# Changing a minibinder against a zinc- or iron-chelating domain protein

The target is a zinc- or iron-chelating domain-containing protein from Desulfuromonadales, or possibly one domain of it.

Target sequence: MHRQRHERWKKLVEQIAQEYRALPASEKTWIAEQLQQVETLQQQLNQLFEQGNGLTSCADCLGDCCAKGHNHMTLANLLSYLQRNDLPPQPDFSRTCPFLGERGCLLPVTRRPYNCISFVCDIIEHSLTSSQVEEFYRCEQQLRVVYRQFAERYSGGGMTGLLLQSERLGNGPFLQRKNLPQD

Starting binder, 68 residues: MTVYMMLRRRLKILVRDAAAAGIPIDDGEAERHLRRVADEFGVTPEELEAVLPPLIEAFRELLREAAQ

The two are predicted to dock like this:
């Protein structure tokens, strides 16, 4: 049990929600456009996962696929909740993956972290046709680009889980715009 | 899925991207990529160093498979 992590998480989600609400409409529109691409690409990746018999193959292994803290929710994933006036499910930081419930991942496909949705084991990949494998890696590459755009635009963006990213930022803002290159 | 498994997946993607682009990659490039990815995904230096030798072996295996 990690009560301090639960408390830090709650405060961090509230902080980011306040930052999001304060954003200009143009920034909220940019976020929505990127998150639509995330949704579409993650649905495509999940379809390929299912075509490779992923649900059957992973029934007993779901908890073992999550690395400690490093594959947790990122800024883009939290924003997918906040833009719809939702909150993510409560994490349980005493578990290997804090979002793994008794019946599998608590996060819907469209809101899972990049590392989770883009991962297939060799068994699942070998069940796909060559054209399905090529499509999977093409979609993964496109998804990678979208997630990195959050890293380029916002101080808290990227592939790092929210608690660790907050630590790296010294409790600074997540949605502060980074400097843009000249022309 | 462990830190090893996650990073091995990133190596597989690197090898596939390099093959598609016709760009050769060696152990040094793989290690630099792993350090960049580890930092990007919040893997500590200690966690990376613990798995780096078997990851370089996995990289060599992935290169051989891609050459077939």

The site mixes aromatic and charged surfaces. The binder's first helix lies across target Tyr114, Phe119 and Tyr137, with salt bridges to target Asp122, Glu125, Glu140 and Arg144. The end of its second helix meets target Tyr114, Asn115, Met159, Thr160 and Arg168.

All structures and all effects of sequence changes are computed predictions, not measurements. Each variant is made from, and compared with, the best design so far, called the parent. Changed residues always belong to the binder, and because changes come in groups, explanations are inferences.

## Met1Leu/Glu40Tyr/Gly42Lys

This variant's affinity is estimated to be far lower than the parent's. In the parent, binder Met1 rests on target Phe119, Glu40 pairs with target Arg148 and contacts Met159 and Thr160, and Gly42 only grazes the target. Tyrosine removes a charge and lysine restricts a flexible loop, but the variant cannot be placed reliably, so the cause stays open.

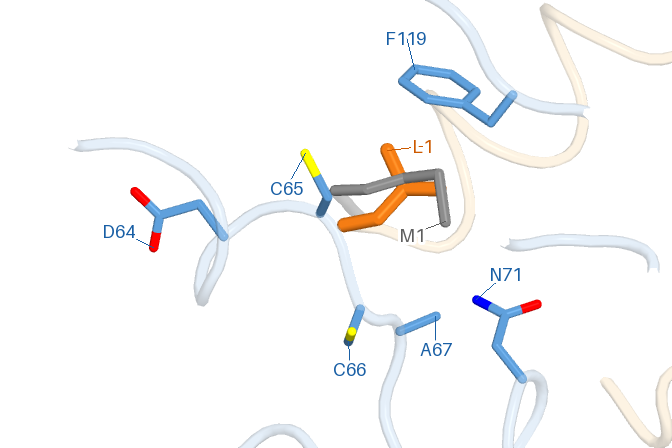
Met1Leu, with the variant laid onto the parent's pose near target Cys65, Asn71 and Phe119 (old side chain gray, new one orange, target residues blue). In every panel, a dashed line is a polar contact in that particular model; the text goes by what most predictions agree on, which may be fewer bonds.

## Met1Leu/Ile13Leu/Glu40Tyr

The modeling suggests that these changes greatly loosen binding. Binder Ile13 originally sits against target Tyr137 and Glu140, and again no dependable pose emerges. Met1Leu and Glu40Tyr recur from the previous variant, which casts suspicion on them without separating their effects.

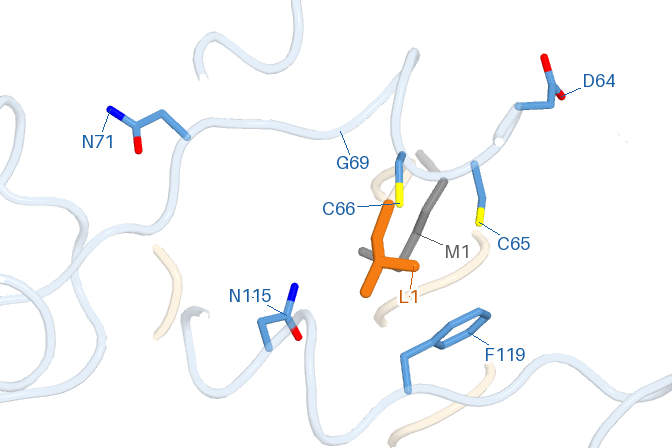
Met1Leu beside target Cys65, Gly69, Asn115 and Phe119.

## Arg9Gln/Glu31Val/Ala66Met

These changes are predicted to strengthen binding, and the variant becomes the parent. Binder Arg9 forms a salt bridge with target Glu125 and hydrogen bonds to Tyr137 and the Val120 backbone. Gln9 keeps the Tyr137 bond and the packing against target Phe119, but bonds to the Ser118 backbone instead.

Nearby, binder Arg10 loses both its salt bridge to target Glu140 and an unfavorable approach to Arg144. Positions 31 and 66 make no lasting target contact, so a better fit of glutamine is the likeliest explanation, though it is not isolated.

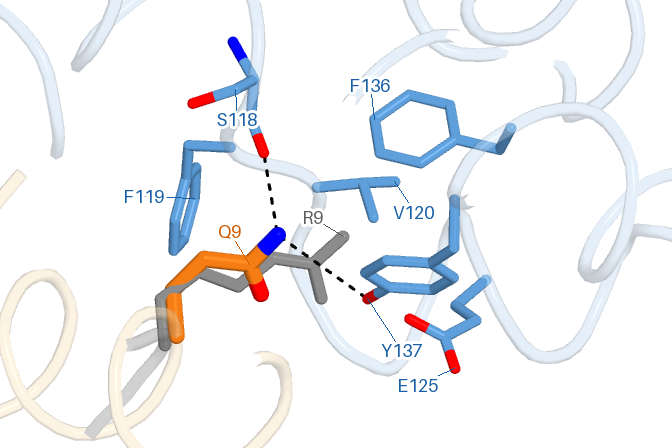
Arg9Gln among target Ser118, Phe119, Val120, Glu125 and Tyr137.

## Arg16Met/Asp39Tyr/Glu40Asn

Were the binder to take on these changes, the expected result would be weaker binding. Met16 still touches target Tyr137 but cannot replace arginine's salt bridge to Glu134. Tyr39 trades a salt bridge with target Arg168 for packing, and Asn40 loses contact with target Met159. The backbone hydrogen bonds at binder positions 39 and 40 survive, suggesting that the side chains themselves contribute.

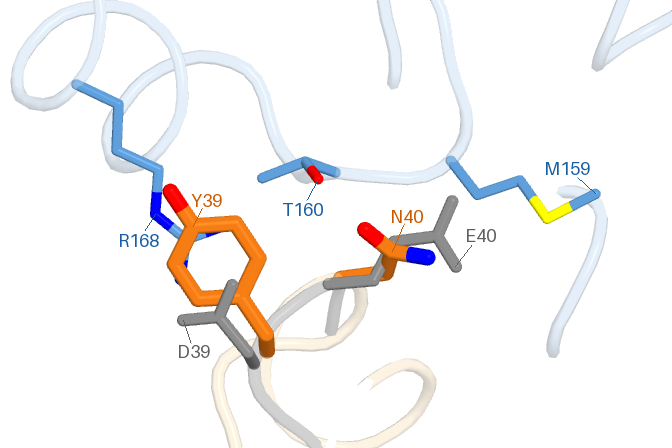
Glu40Asn and Asp39Tyr with target Met159, Thr160 and Arg168.

## Met5Glu/Gln9His/Arg10Phe

The modeled interface after these changes is much less stable. Glu5 keeps methionine's contact with target Phe119 but loses Cys65. His9 lies against target Tyr137 without glutamine's hydrogen bond, and Phe10 lies against target Tyr114 without arginine's bonds to Tyr114 and Ser118. Ring packing appears to be a poor substitute for these polar contacts.

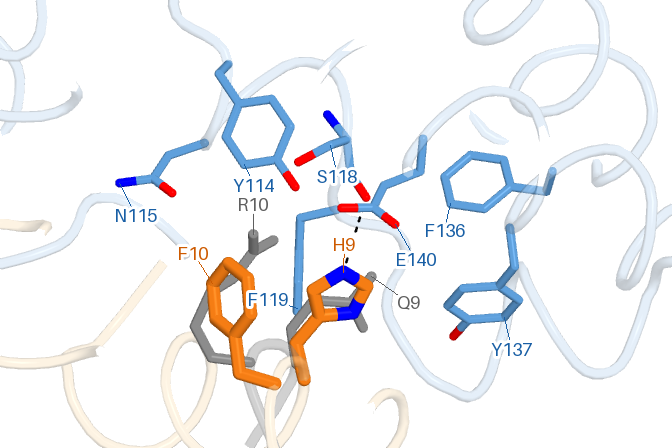
Gln9His and Arg10Phe facing target Tyr114, Ser118, Phe119 and Tyr137.

## Met5Gln/Arg10Gln/Leu62Phe

Following these changes, predicted binding is enhanced, and all three are carried forward. Gln5 retains target Phe119 but loses Cys65. Gln10 only brushes target Tyr114 and Ser118, to which arginine makes hydrogen bonds, and position 62 stays off the interface.

The contacts do not explain the gain. A smaller, neutral residue at position 10 may cost less to shield from water, or Phe62 may support the binder's fold.

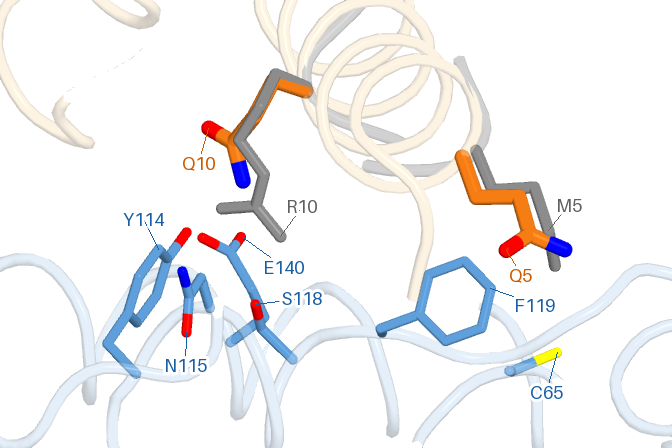
Arg10Gln and Met5Gln near target Cys65, Tyr114, Ser118 and Phe119.

## Gln5Met/Arg16Ser/Phe41Asn

This variant's estimated affinity falls far below that of the new parent. Met5 regains target Cys65, while Ser16 loses the salt bridge to target Glu134. Binder Phe41 nestles among target Tyr114, Asn115 and Met159, whereas Asn41 only bonds to Asn115, probably leaving this largely nonpolar patch poorly covered. Binder Gln9 also loses its bond to target Tyr137.

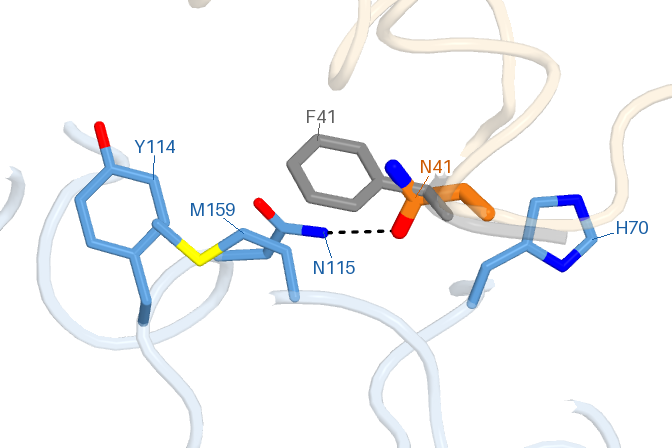
Phe41Asn with target His70, Tyr114, Asn115 and Met159.

## Ile13Leu/Asp27Glu/Met66Arg

The modeled complex points to much looser binding with these changes. Leu13 touches target Tyr137 and Glu140 just as isoleucine does, and positions 27 and 66 have no regular target partner. However, binder Phe41 loses contact with target Tyr114. Leucine's different branching might shift how the helices sit, but the contacts hardly account for so large a drop.

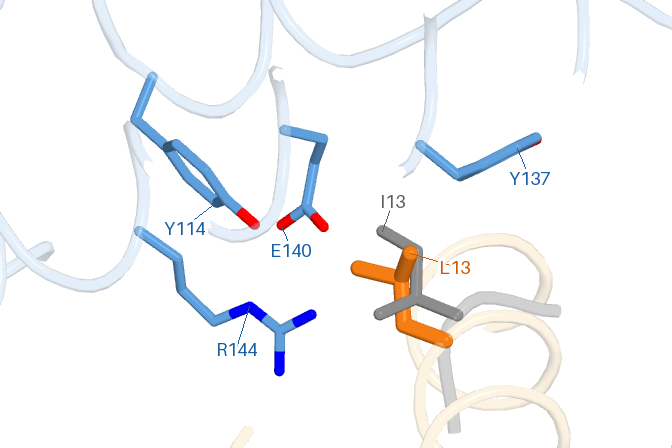
Ile13Leu among target Tyr114, Tyr137, Glu140 and Arg144.

## Leu14Phe/Ile25Leu/Arg32Glu

These changes leave predicted binding about as it is, and the parent is retained. None of these positions consistently touches the target before or after, which may be why even added bulk and a charge reversal are tolerated.

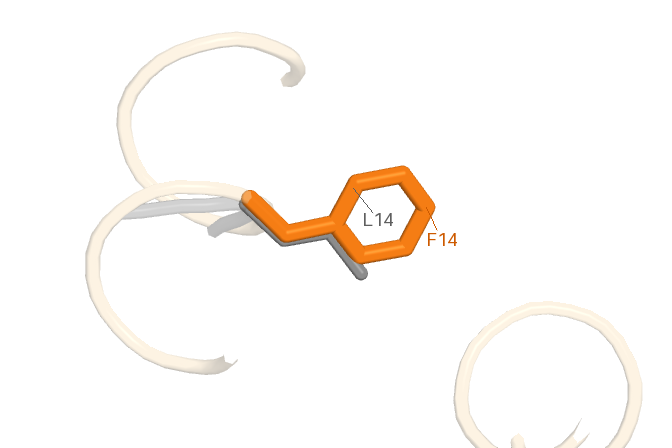
Leu14Phe, with no target residue close enough to draw.

## Arg16His/Glu40Met/Phe41Ile

Adopting these changes would bring a large predicted loss of binding. The binder settles into a different pose. Position 16 leaves target Glu134 and Tyr137 for Arg144 and Met159, while Met40 and Ile41 leave the target's Met159 patch for His70. Altering attachment points on both helices may remove what sets the parent's orientation.

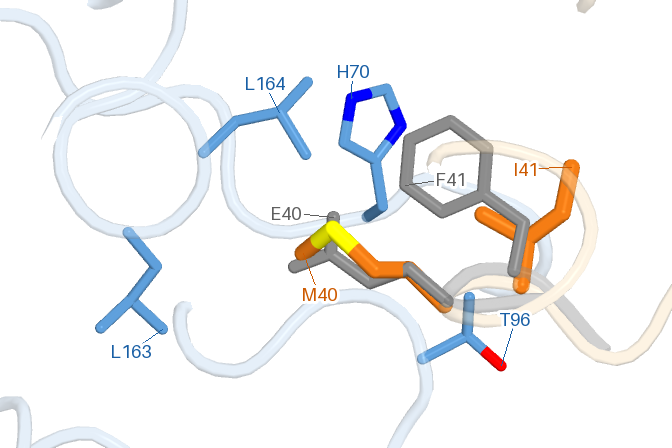
Glu40Met and Phe41Ile near target His70 and Leu164, with the parent laid onto the new pose.

## Met6Leu/Gln9Asn/Ile13Phe

After these changes, the interface is expected to be far less stable. Leu6 preserves the contact with target Asn115, and Phe13 adds target Ser118 to isoleucine's partners. Asn9, one methylene shorter than glutamine, keeps the bond to the target's Ser118 backbone but not the one to Tyr137. Short reach at position 9 or crowding at position 13 could be responsible.

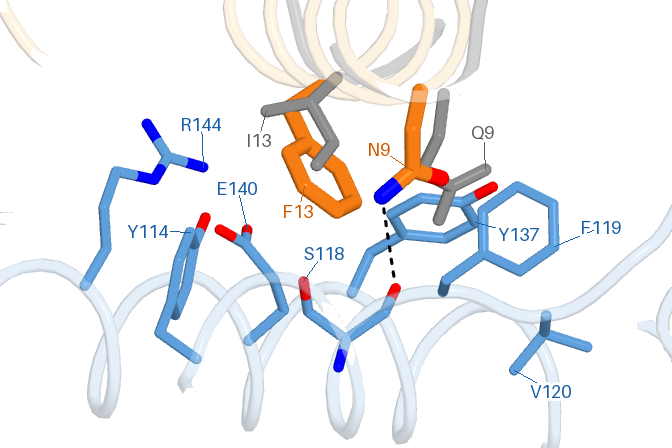
Ile13Phe and Gln9Asn beside target Ser118, Phe119, Tyr137 and Glu140.

## Met1Ile/Gln9Asn/Arg16Tyr

With these changes, computed binding is sharply reduced. In this parent, binder Met1 makes backbone hydrogen bonds with target Cys65 and Gly69 and lies against Asn115 and Phe119. The branched Ile1 keeps only Cys65 and Phe119. Asn9 again lacks the bond to target Tyr137, and Tyr16 exchanges the salt bridge to target Glu134 for contact with Val133. These losses along the helix may add up.

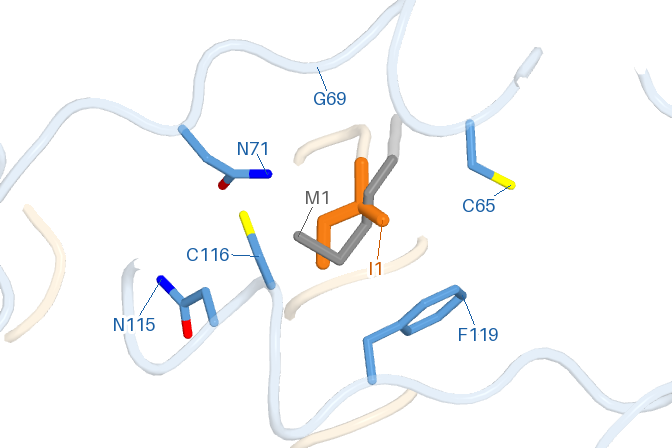
Met1Ile with target Cys65, Gly69, Asn115 and Phe119.

## Lys12Ile/Asp17Gln/Phe41Val

Affinity is estimated to be much lower for this variant than for the parent. Binder Lys12 normally pairs with target Asp122 and Glu125, and binder Asp17 with target Arg144. Neutral replacements cannot form those salt bridges, and valine offers much less packing surface than phenylalanine. The variant's placement is too uncertain to assign new contacts.

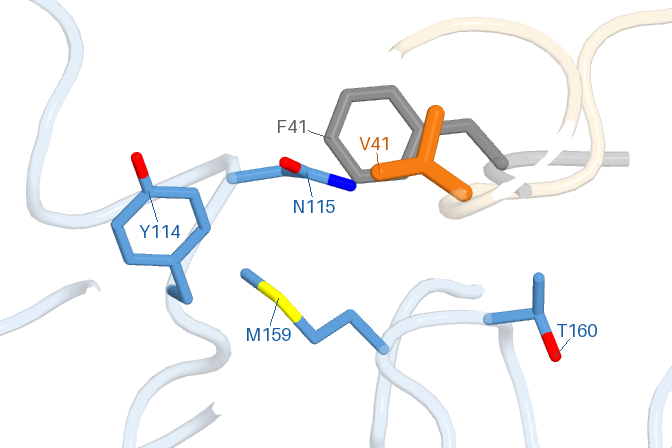
Phe41Val near target Tyr114, Asn115, Met159 and Thr160.

## Gln9Phe/Arg16Asn/Asp39Glu

Modeling indicates that this combination loosens binding severely. No trustworthy pose is found, so only chemistry guides us. Phe9 cannot make glutamine's side-chain hydrogen bonds, Asn16 has no charge to pair with target Glu134, and Glu39 keeps its charge but lengthens the side chain that meets target Arg168.

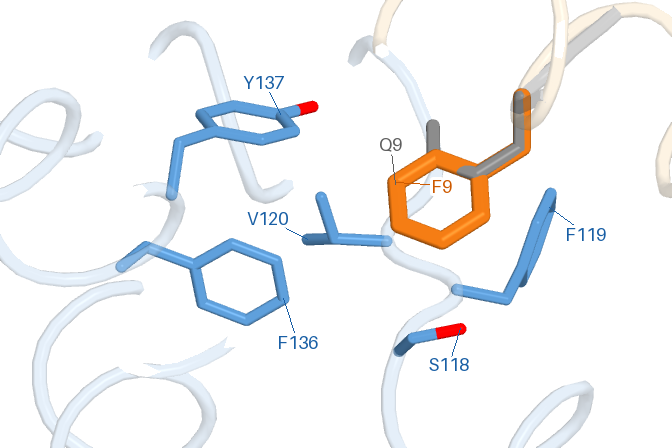
Gln9Phe, with the variant laid onto the parent's pose near target Ser118, Phe119 and Tyr137.

## Gln9Asn/Gln10Phe/Arg32Glu

These changes are predicted to weaken binding greatly. Phe10 presses against target Tyr114 and Asn115, where glutamine makes little contact, but Asn9 loses the bonds to target Ser118 and Tyr137. Binder Gln5 and Phe41 also lose target Phe119 and Tyr114, respectively, so the new ring may displace its neighbors. Arg32Glu, off the interface and tolerated earlier, is a less likely cause.

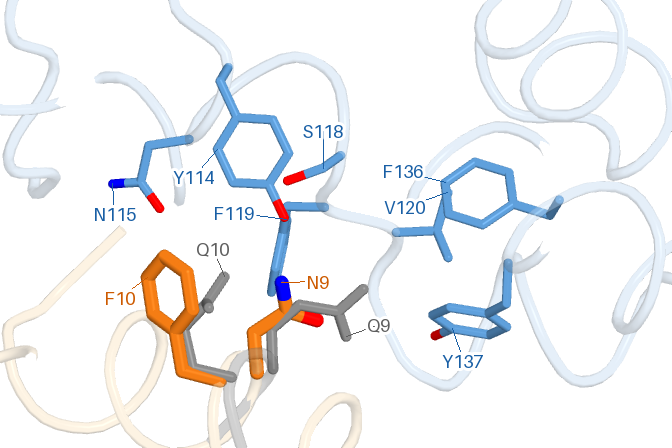
Gln9Asn and Gln10Phe among target Tyr114, Asn115, Ser118 and Tyr137.

## Gln9Ile/Lys12Leu/Asp39Asn

If the binder took on these changes, a large loss of binding would be expected. Ile9 removes the amide that bonds to target Ser118 and Tyr137. Leu12 removes the charge facing target Asp122 and Glu125, and Asn39 the charge facing target Arg168. Lost polar pairing is a reasonable explanation, though there is no reliable pose to check it against.

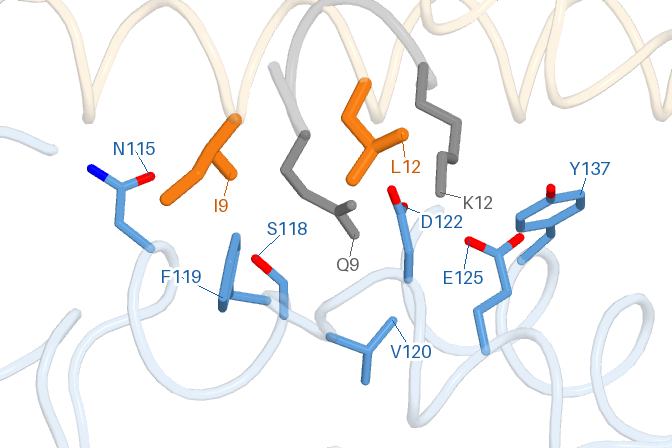
Gln9Ile and Lys12Leu with target Ser118, Asp122, Glu125 and Tyr137.

## The resulting design

The best design carries Arg9Gln/Glu31Val/Ala66Met and Met5Gln/Arg10Gln/Leu62Phe. It is predicted to bind far better than the starting binder, and its interface is modeled with confidence.

Final sequence: MTVYQMLRQQLKILVRDAAAAGIPIDDGEAVRHLRRVADEFGVTPEELEAVLPPLIEAFREFLREMAQ

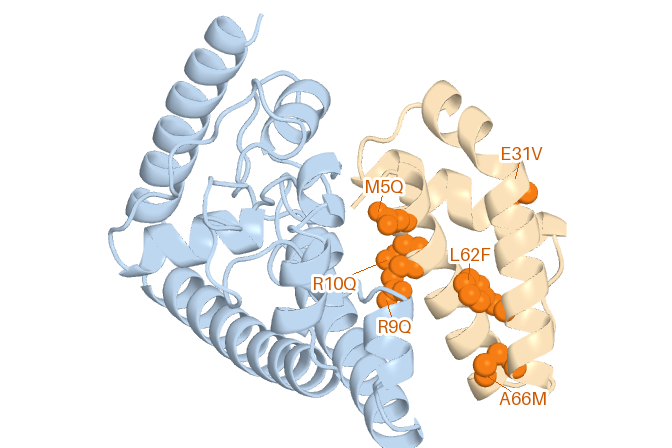
The whole final complex, with the target pale blue, the binder pale orange and side chains that differ from the start as orange spheres.

## What this target wants from a binder

The predictions favor a first helix that combines hydrogen bonding with close packing, although no change is tested alone. Glutamine suits binder position 9, where it links the target's Ser118 backbone to Tyr137 while resting on Phe119. Every variant with histidine, asparagine, phenylalanine or isoleucine there fares far worse. Isoleucine is favored at position 13 against target Tyr137 and Glu140, and flexible methionine at position 1 against target Asn115 and Phe119. Glutamine is accommodated at positions 5 and 10.

On the second helix, the predictions favor aromatic Phe41 against target Tyr114, Asn115 and Met159, with binder Glu40 alongside at target Met159 and Thr160. Complementary charges surround these contacts. Binder Arg8 and Lys12 face the acidic patch of target Asp122 and Glu125, and Arg16 faces target Glu134. Binder Asp17 and Asp39 meet target Arg144 and Arg168, respectively.

The predictions argue against neutralizing those charge pairs, shrinking position 41, placing phenylalanine at position 10 or 13, or assuming that leucine can stand in for Ile13. Positions 14, 25 and 32, away from the interface, appear to leave more freedom.